# Nanobody mutations at the helical face of a Persicobacter SiaC family protein

Target, a SiaC family regulatory phosphoprotein domain-containing protein from Persicobacter (possibly a single domain of it): MRFVGRSIPEDARAFFTKVTDWLKEYLENPAPTTRVIFQLEYMNTSSSKCFVDMLKMLEVVHQDATDVTLVWYYDEEDEDMEDTGEDFKNMFEFPVELRGVDDLLQRPFDL

Starting nanobody (VHH): QVQLVESGGGLVQAGGSLRLSCTASGRTLSDYVMAWFRQAPGKEREFLATVSTSGDFMYYMDSVKGRFTISRDKGKNTVYLQMDSLKPEDTAVYYCTAVDLYRRSSKYWGQGTQVTVSS

A model of the two together, with the target as the first chain:
């Protein structure tokens, strides 16, 4: 599962309805491991809450239905997104890997 | 702190139904992802179902999908597990758990309620 782009719309409800619909289908037969990849330039408060809600549900199933890992890519010069990634690392029981890069939105990572 | 108390367990015949409740005290459950687990004698604890903070997204393990329904009471401190078409294999101690949306590693557990399904 991969999230790439500048940011999530300020009215996140429609976007996160699509995310939760995808999760319902995926979690019916999940892979043995689930990698969540973030490549975002910006994350507002509303989107942060929705992502945390989603990730907490994945935390519940971590090591039971699937083994979860989060990979957080951020612009190596962006201290705010690095700090946000550190906050996420401290919020979850599953592994969170932070990776500073200089080409954040030029290509997908971990293909 | 959140204290969770499960209730509604008991003895039921195969094919029967039970509704489990999990009630929180001290705080509301609005910022918690809620889940049900069970543990049969001699087995490891098994995840069953979870529900998002809003109550709009639910996920079920295949072993219970279509038979069990997790829900949460809007504006109250209660989450439910409706169990239909019960089988002897469903005999276990059932636990609810609350996962804090904003704190690491804070998974709160109830004491459990026994469910026994006779054949």
């Amino acid at each position: 599962m991969r999230f790439v782009g500048r940011s999530i719309p300020e009215d996140a409800r429609a976007f996160f309805t699509k995310v939760t619909d995808w999760l319902k289908e995926y979690l019916e037969n999940p892979a043995p491991t689930t990698r969540v990849i973030f490549q975002l330039e910006y994350m507002n408060t509303s989107s942060s809450k929705c992502f945390v809600d989603m990730l907490k549900m994945l935390e519940v199933v971590h090591q039971d239905a699937t083994d979860v890992t989060l990979v957080w890519y951020y612009d190596e010069e962006d201290e705010d997104m690095e700090d946000t990634g550190e906050d996420f690392k401290n919020m979850f029981e599953f592994p969170v890997e932070l990776r500073g890069v200089d080409d954040l939105l030029q290509r997908p990572f971990d293909l | 702190q959140v204290q969770l108390v499960e209730s509604g367990g008991g003895l039921v015949q195969a094919g029967g139904s039970l509704r489990l409740s999990c009630t929180a005290s001290g705080r509301t459950l609005s910022d918690y992802v809620m889940a049900w687990f069970r543990q049969a004698p001699g087995k490891e604890r098994e995840f069953l179902a979870t529900v998002s903070t809003s109550g709009d997204f639910m996920y079920y393990m295949d072993s219970v999908k279509g038979r069990f329904t997790i829900s949460r009471d809007k504006g109250k401190n209660t989450v439910y597990l409706q169990m239909d078409s019960l089988k002897p294999e469903d005999t276990a101690v059932y636990y609810c758990t609350a996962v804090d949306l904003y704190r690491r590693s804070s998974k709160y557990w109830g004491q459990g309620t026994q469910v026994t399904v006779s054949s």

The site was largely helical. Target Leu23, Leu27, Met57, Val60 and Val61 formed a hydrophobic surface bordered by Glu28, Asp53, Lys56 and Asp64. The nanobody's CDR1, CDR2 and framework covered this area, while CDR3 reached across target Lys56 to the stretch from Asn90 to Glu93.

All structures were computer-generated and all binding effects were predicted from them, not measured. Numbering is sequential along each chain, without an antibody numbering scheme. Every mutation was in the nanobody, and each mutant was compared with the parent sequence, meaning the best design up to that point.

## CDR2 and the CDR3 loop

The first mutant combined p.Thr50Lys and p.Tyr59Leu in CDR2. Thr50 had rested on target Val60, while Tyr59 had lain against target Leu27 and Val61 and hydrogen-bonded to the Leu27 backbone. It scored below the parent sequence, and no reliable docking emerged. A long, charged lysine probably suited the valine surface poorly, and leucine has no hydroxyl to donate a hydrogen bond, but the two effects could not be separated.

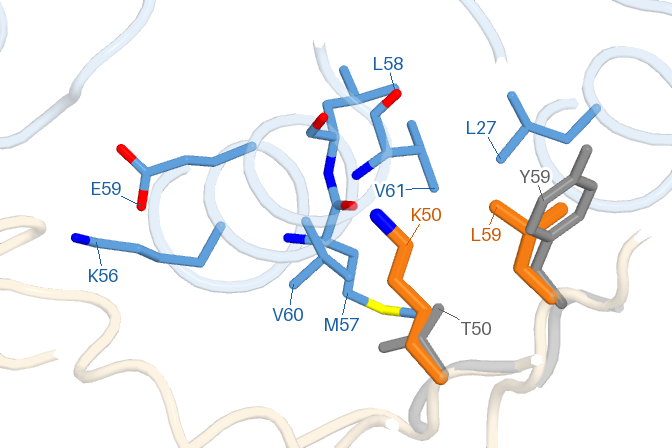
p.Thr50Lys and p.Tyr59Leu laid onto the parent's pose near target Leu27, Val60 and Val61, with old side chains gray, new ones orange and target residues blue. Each close-up shows one of several predicted models, with close polar atoms joined by dashes; the discussion ignores those that don't recur across predictions.

Next, p.Ser52Trp replaced a CDR2 serine touching target Met57, and p.Ser105Asn replaced a CDR3 serine hydrogen-bonded to target Glu93. The predicted effect was negative, with the nanobody's placement left uncertain. Tryptophan may have been too bulky beside the helix, although the asparagine could also have contributed.

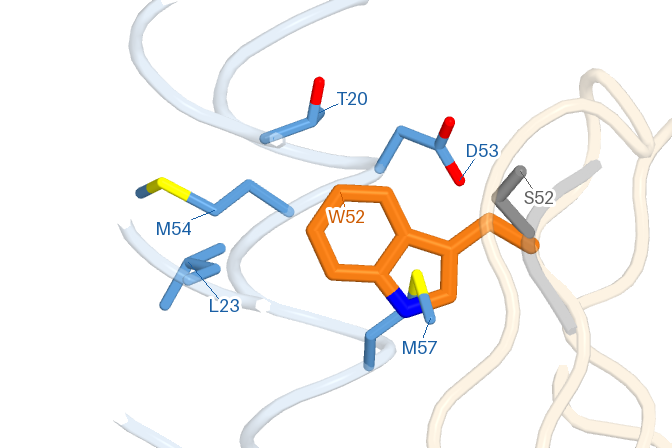
p.Ser52Trp laid onto the parent's pose beside target Asp53 and Met57.

In CDR3, Arg104 had packed against target Asn90, Met91 and Phe92 and hydrogen-bonded to the Phe92 backbone. With p.Arg104Lys, the modelled interaction stayed about as strong, so the parent sequence was kept. Lysine lost the hydrogen bond but preserved the packing and also reached target Glu93. Another long, flexible cation was apparently an adequate substitute.

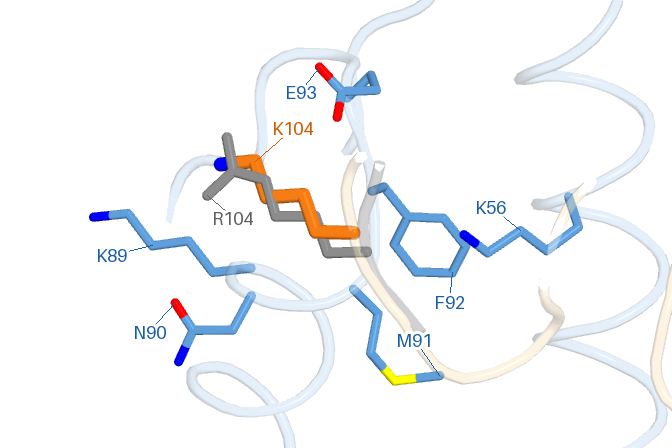
p.Arg104Lys with target Asn90, Met91, Phe92 and Glu93.

The same p.Arg104Lys mutation was then paired with p.Ser105Gly, removing the hydroxyl that had bonded to target Glu93. This mutant scored roughly level with the parent sequence and was not retained. Lysine packed as before, and Gly105 bonded to Glu93 through its backbone, which may have made the serine side chain dispensable.

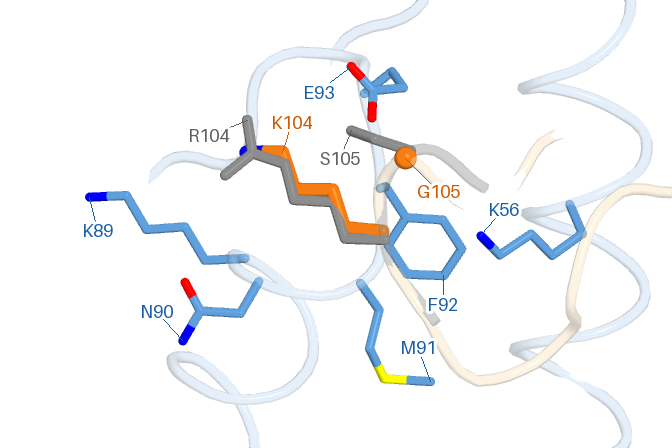
p.Arg104Lys and p.Ser105Gly near target Asn90 through Glu93.

Another CDR3 mutant carried p.Tyr102Arg and p.Arg104Phe. Tyr102 had only grazed target Lys49 and Met91, whereas Arg104 had lain along target Asn90 to Phe92. The pair was expected to reduce affinity, and the complex could not be modelled with confidence. Phenylalanine cannot donate a side-chain hydrogen bond, and the new arginine might have been repelled by target Lys49.

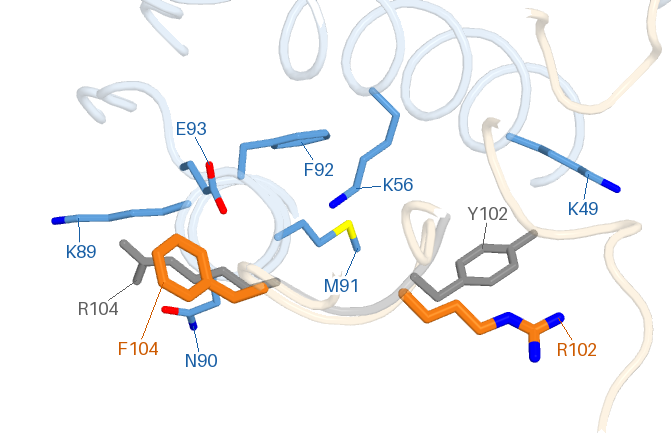
p.Tyr102Arg and p.Arg104Phe among target Lys49, Lys56 and Asn90 through Glu93.

## The Val60 patch and its flanks

The single mutation p.Thr50Trp changed the small CDR2 residue resting on target Val60. The modelled interaction got weaker, and no dependable pose was found. Since tryptophan is uncharged, this result and the earlier lysine one suggested a shared problem of limited room.

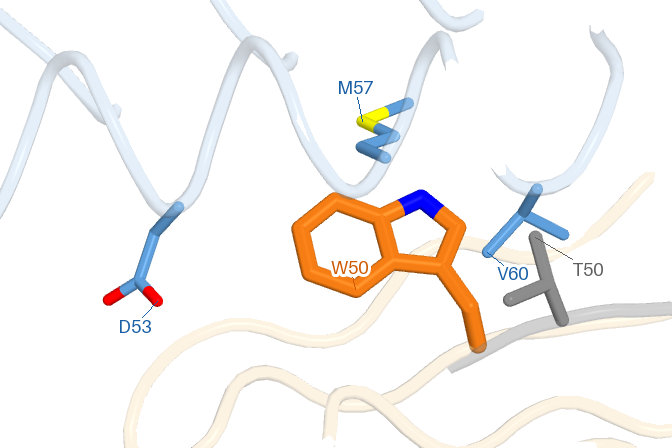
p.Thr50Trp with target Asp53, Met57 and Val60.

With p.Tyr59Gln, the nanobody gave up the ring that had contacted target Leu27 and Val61. The predicted effect was neutral, and the parent sequence stayed. Glutamine lay against target Leu23, Lys24, Leu27 and Met57 and bonded to the Lys24 backbone. Framework Phe37 gained contact with target Asp64, but binder Ser52 and Phe57 lost packing, and binder Asp62 approached the like-charged target Glu28. These changes seemed to cancel out.

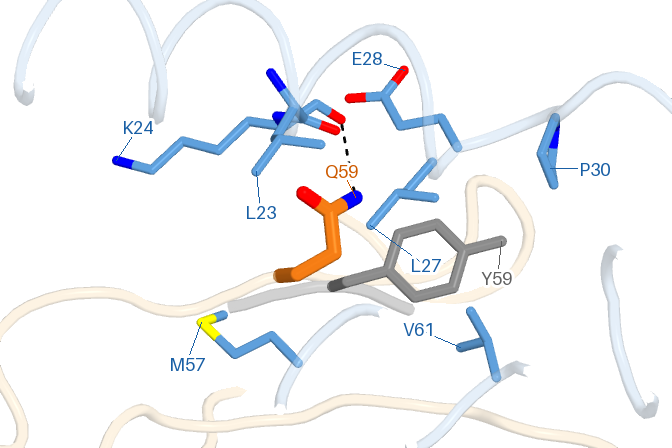
p.Tyr59Gln with target Leu23, Lys24, Leu27 and Met57.

In CDR1, p.Ala35Ser added a hydroxyl to a residue that had only brushed target Val60. This mutant scored below the parent sequence and had no trustworthy binding mode. Such slight contact explained little, though burying a polar group beside valine may have been costly.

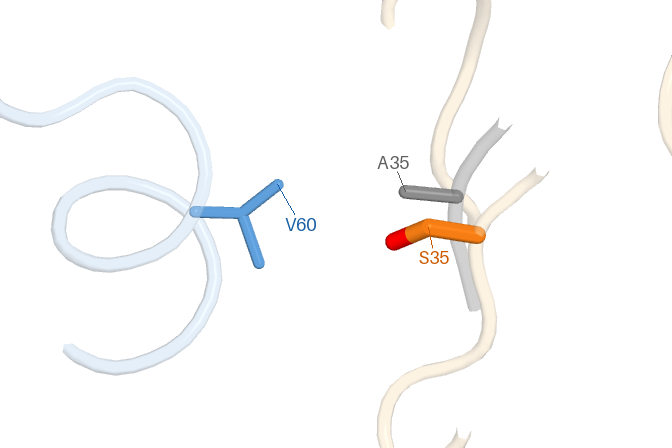
p.Ala35Ser beside target Val60.

Back in CDR3, p.Arg104Trp replaced the arginine running along target Asn90 to Phe92. Predicted affinity fell, and the model did not settle on a convincing pose. With lysine tolerated here, the likely difficulty was fitting a broad, rigid ring where a flexible chain had been.

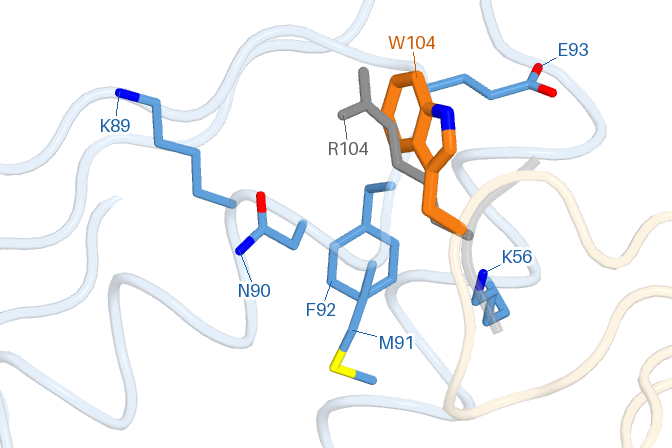
p.Arg104Trp with target Lys56 and Lys89 through Glu93.

The following mutant joined p.Leu101Val with p.Arg104Tyr. Leu101 had packed against target Lys49, Val52, Asp53 and Lys56, and Arg104 had bonded to the target Phe92 backbone. The predicted effect was negative, again without a well-defined complex. An aromatic at 104 was a plausible cause, but the shorter valine might also have failed to reach the helix.

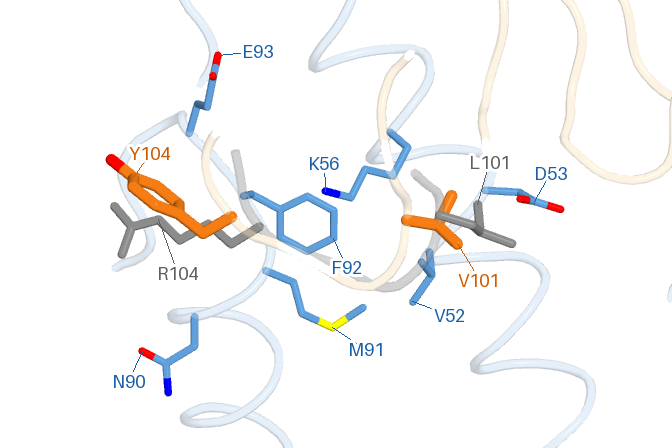
p.Leu101Val and p.Arg104Tyr near target Val52, Asp53, Lys56 and Asn90 through Glu93.

## CDR2 at target Met57, and CDR3 at Glu93

The mutations p.Ser52Asn and p.Phe57Met came together in CDR2. Ser52 had touched target Met57, and Phe57 had spread across target Thr20, Leu23, Lys24 and Met57. The mutant scored far above the parent sequence and took its place.

Asn52 kept the contact with target Met57, while the binder's new methionine touched only target Thr20. Binder Val33 gained packing on target Val60, and framework Phe37 and Arg45 engaged target Asp64, the arginine through a salt bridge. Binder Thr53 lost its hydrogen bonds to target Asp53, and binder Phe47 left Val60. The benefit may have come from the nanobody seating differently, but neither mutation could be credited alone.

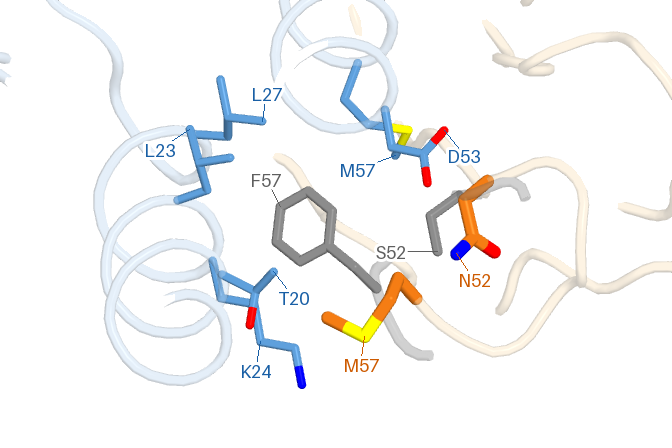
p.Ser52Asn and p.Phe57Met with target Thr20, Leu23, Lys24 and Met57.

On that background, p.Asn52Asp was combined with p.Arg104Tyr. Asn52 had contacted target Met57, and Arg104 now had a salt bridge to target Glu93 in addition to its earlier contacts. The modelled interaction got much weaker, with no credible pose. Tyrosine could not form that salt bridge, and aspartate would have brought negative charge near target Met57 and Asp53, so either could have been responsible.

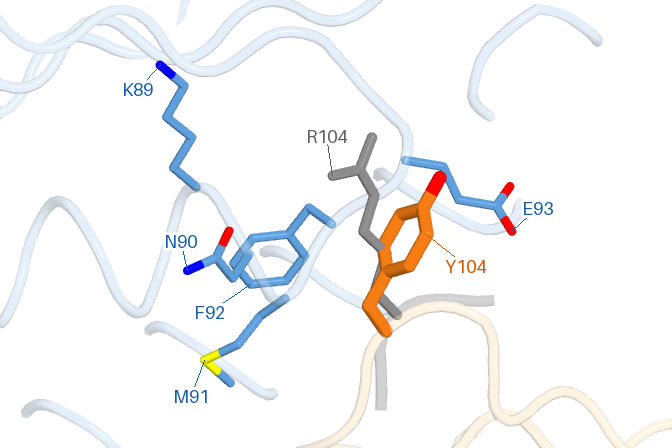
p.Arg104Tyr with target Lys89 through Glu93.

The mutation p.Met57Ile changed the binder methionine that had touched target Thr20. It was expected to enhance affinity greatly, and this mutant became the parent sequence. Isoleucine kept the Thr20 contact and added target Met57, while framework Met61 gained contact with target Pro30. A compact, branched hydrophobe probably fitted the helical surface more snugly than flexible methionine and lost less freedom on binding.

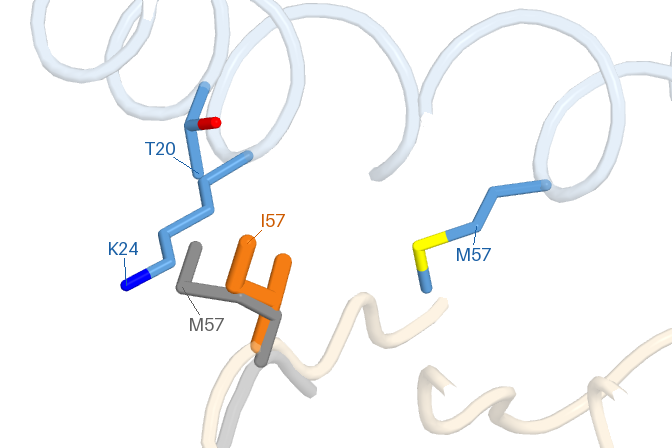
p.Met57Ile with target Thr20, Lys24 and Met57.

Next came p.Tyr59Leu with p.Arg104Lys. In this parent, Tyr59 had covered target Leu23, Lys24, Leu27 and Met57, and Arg104 had bonded to target Phe92 and Glu93. The mutant scored far below the parent sequence. Leucine no longer reached Leu27, lysine kept the packing but neither polar bond, and binder Ala35 and Thr50 left target Val60. The earlier tolerance of lysine cast suspicion on leucine, but that result predated the Glu93 salt bridge, so the cause remained open.

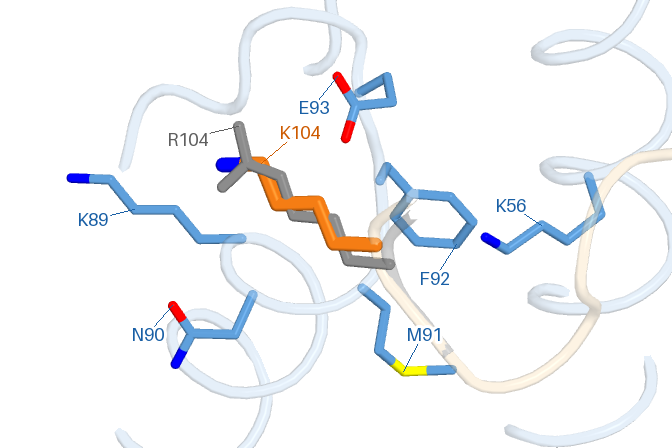
p.Arg104Lys with target Lys56 and Asn90 through Glu93.

## The CDR3 base and target Val60

The CDR3 mutations p.Ser105Gly and p.Ser106Gly removed side chains that had made only glancing contact with target Glu93 and, for Ser105, Glu59. The predicted effect was negative. Both glycines bonded to Glu93 through their backbones, yet binder Ala35 and Thr50 lost contact with target Val60. A single glycine at 105 had been tolerated in an earlier background, so consecutive glycines may have loosened the loop too much.

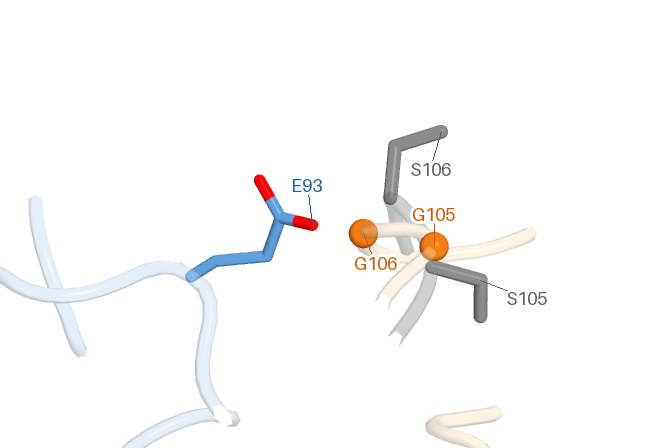
p.Ser105Gly and p.Ser106Gly beside target Glu93.

Also in CDR3, p.Thr97Met was paired with p.Arg104Ile. Thr97 had skimmed target Val60, while Arg104 had engaged target Asn90 through Glu93. Expected affinity was essentially unchanged, and the parent sequence was kept. Met97 still only skimmed Val60, Ile104 just brushed Asn90, and the nanobody shifted. Binder Val33 and Ala35 left Val60, but binder Asp31 formed a salt bridge with target Lys49 and Phe47 packed on target Val60 and Asp64. The altered pose apparently compensated for the missing arginine.

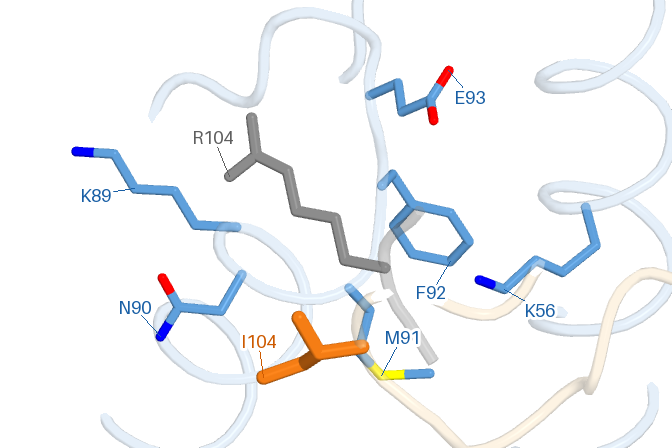
p.Arg104Ile with target Lys89 through Glu93.

The mutations p.Val33Ile and p.Thr50Phe enlarged neighbors in CDR1 and CDR2. Val33 had contacted target Lys56, Met57 and Val60, and Thr50 had rested on Val60. This combination was predicted to reduce affinity sharply. Ile33 lost target Met57, Phe50 moved from Val60 onto Met57, and binder Ala35 and Asn52 lost their packing, despite new hydrogen bonds to target Lys24 and Glu28. Crowding was the likely explanation, consistent with the other large residues at 50, although isoleucine's share was unknown.

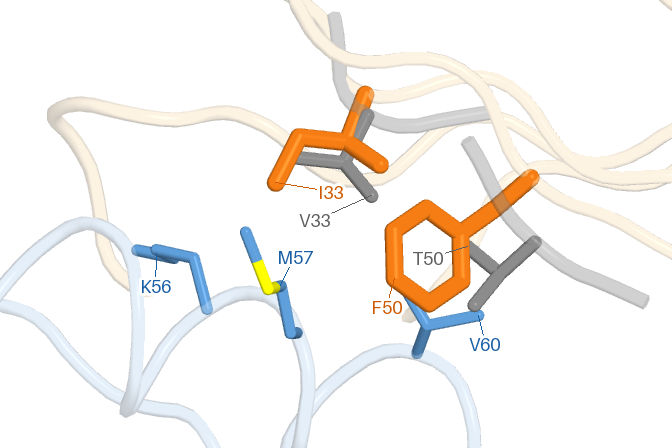
p.Val33Ile and p.Thr50Phe with target Lys56, Met57 and Val60.

## The interface as a whole

The best design carried p.Ser52Asn and p.Phe57Ile relative to the start. It scored far above the starting nanobody and had a confidently modelled interface.

Final sequence: QVQLVESGGGLVQAGGSLRLSCTASGRTLSDYVMAWFRQAPGKEREFLATVNTSGDIMYYMDSVKGRFTISRDKGKNTVYLQMDSLKPEDTAVYYCTAVDLYRRSSKYWGQGTQVTVSS

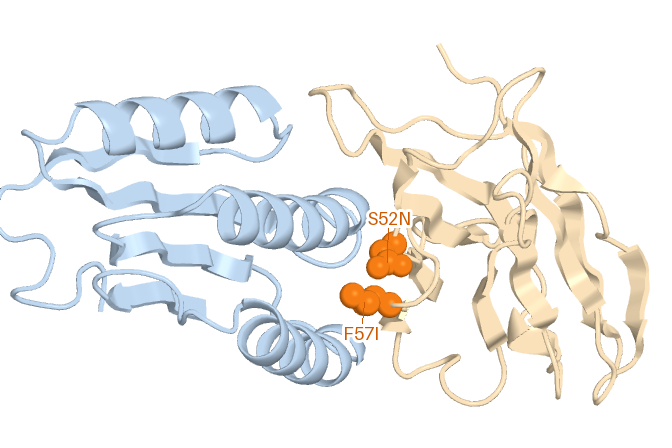
The final complex, with the target pale blue, the nanobody pale orange and the side chains that differ from the start as orange spheres.

The predictions favored a close hydrophobic fit over target Met57 and Val60, supplied by modestly sized binder Val33, Ala35 and Thr50. They preferred isoleucine at binder position 57, against target Thr20 and Met57, with neutral Asn52 alongside. Binder Tyr59 covered target Leu23 to Leu27, and glutamine was comparable in the starting background.

Around that core, the favored model matched the target's acids with positive side chains: binder Arg45 and Lys107 at Asp64, Lys65 at Glu28, and Arg104 at Glu93. Binder Leu101 and the CDR3 backbone held target Lys56. Of those cations only Arg104 was varied, and it could be replaced without predicted loss in some contexts.

The predictions argued against large residues at binder position 50, aromatics at 104, serine at 35 and paired glycines at 105 and 106. Leucine at 59 and tryptophan or aspartate at 52 also looked unfavorable, though these appeared only alongside other mutations.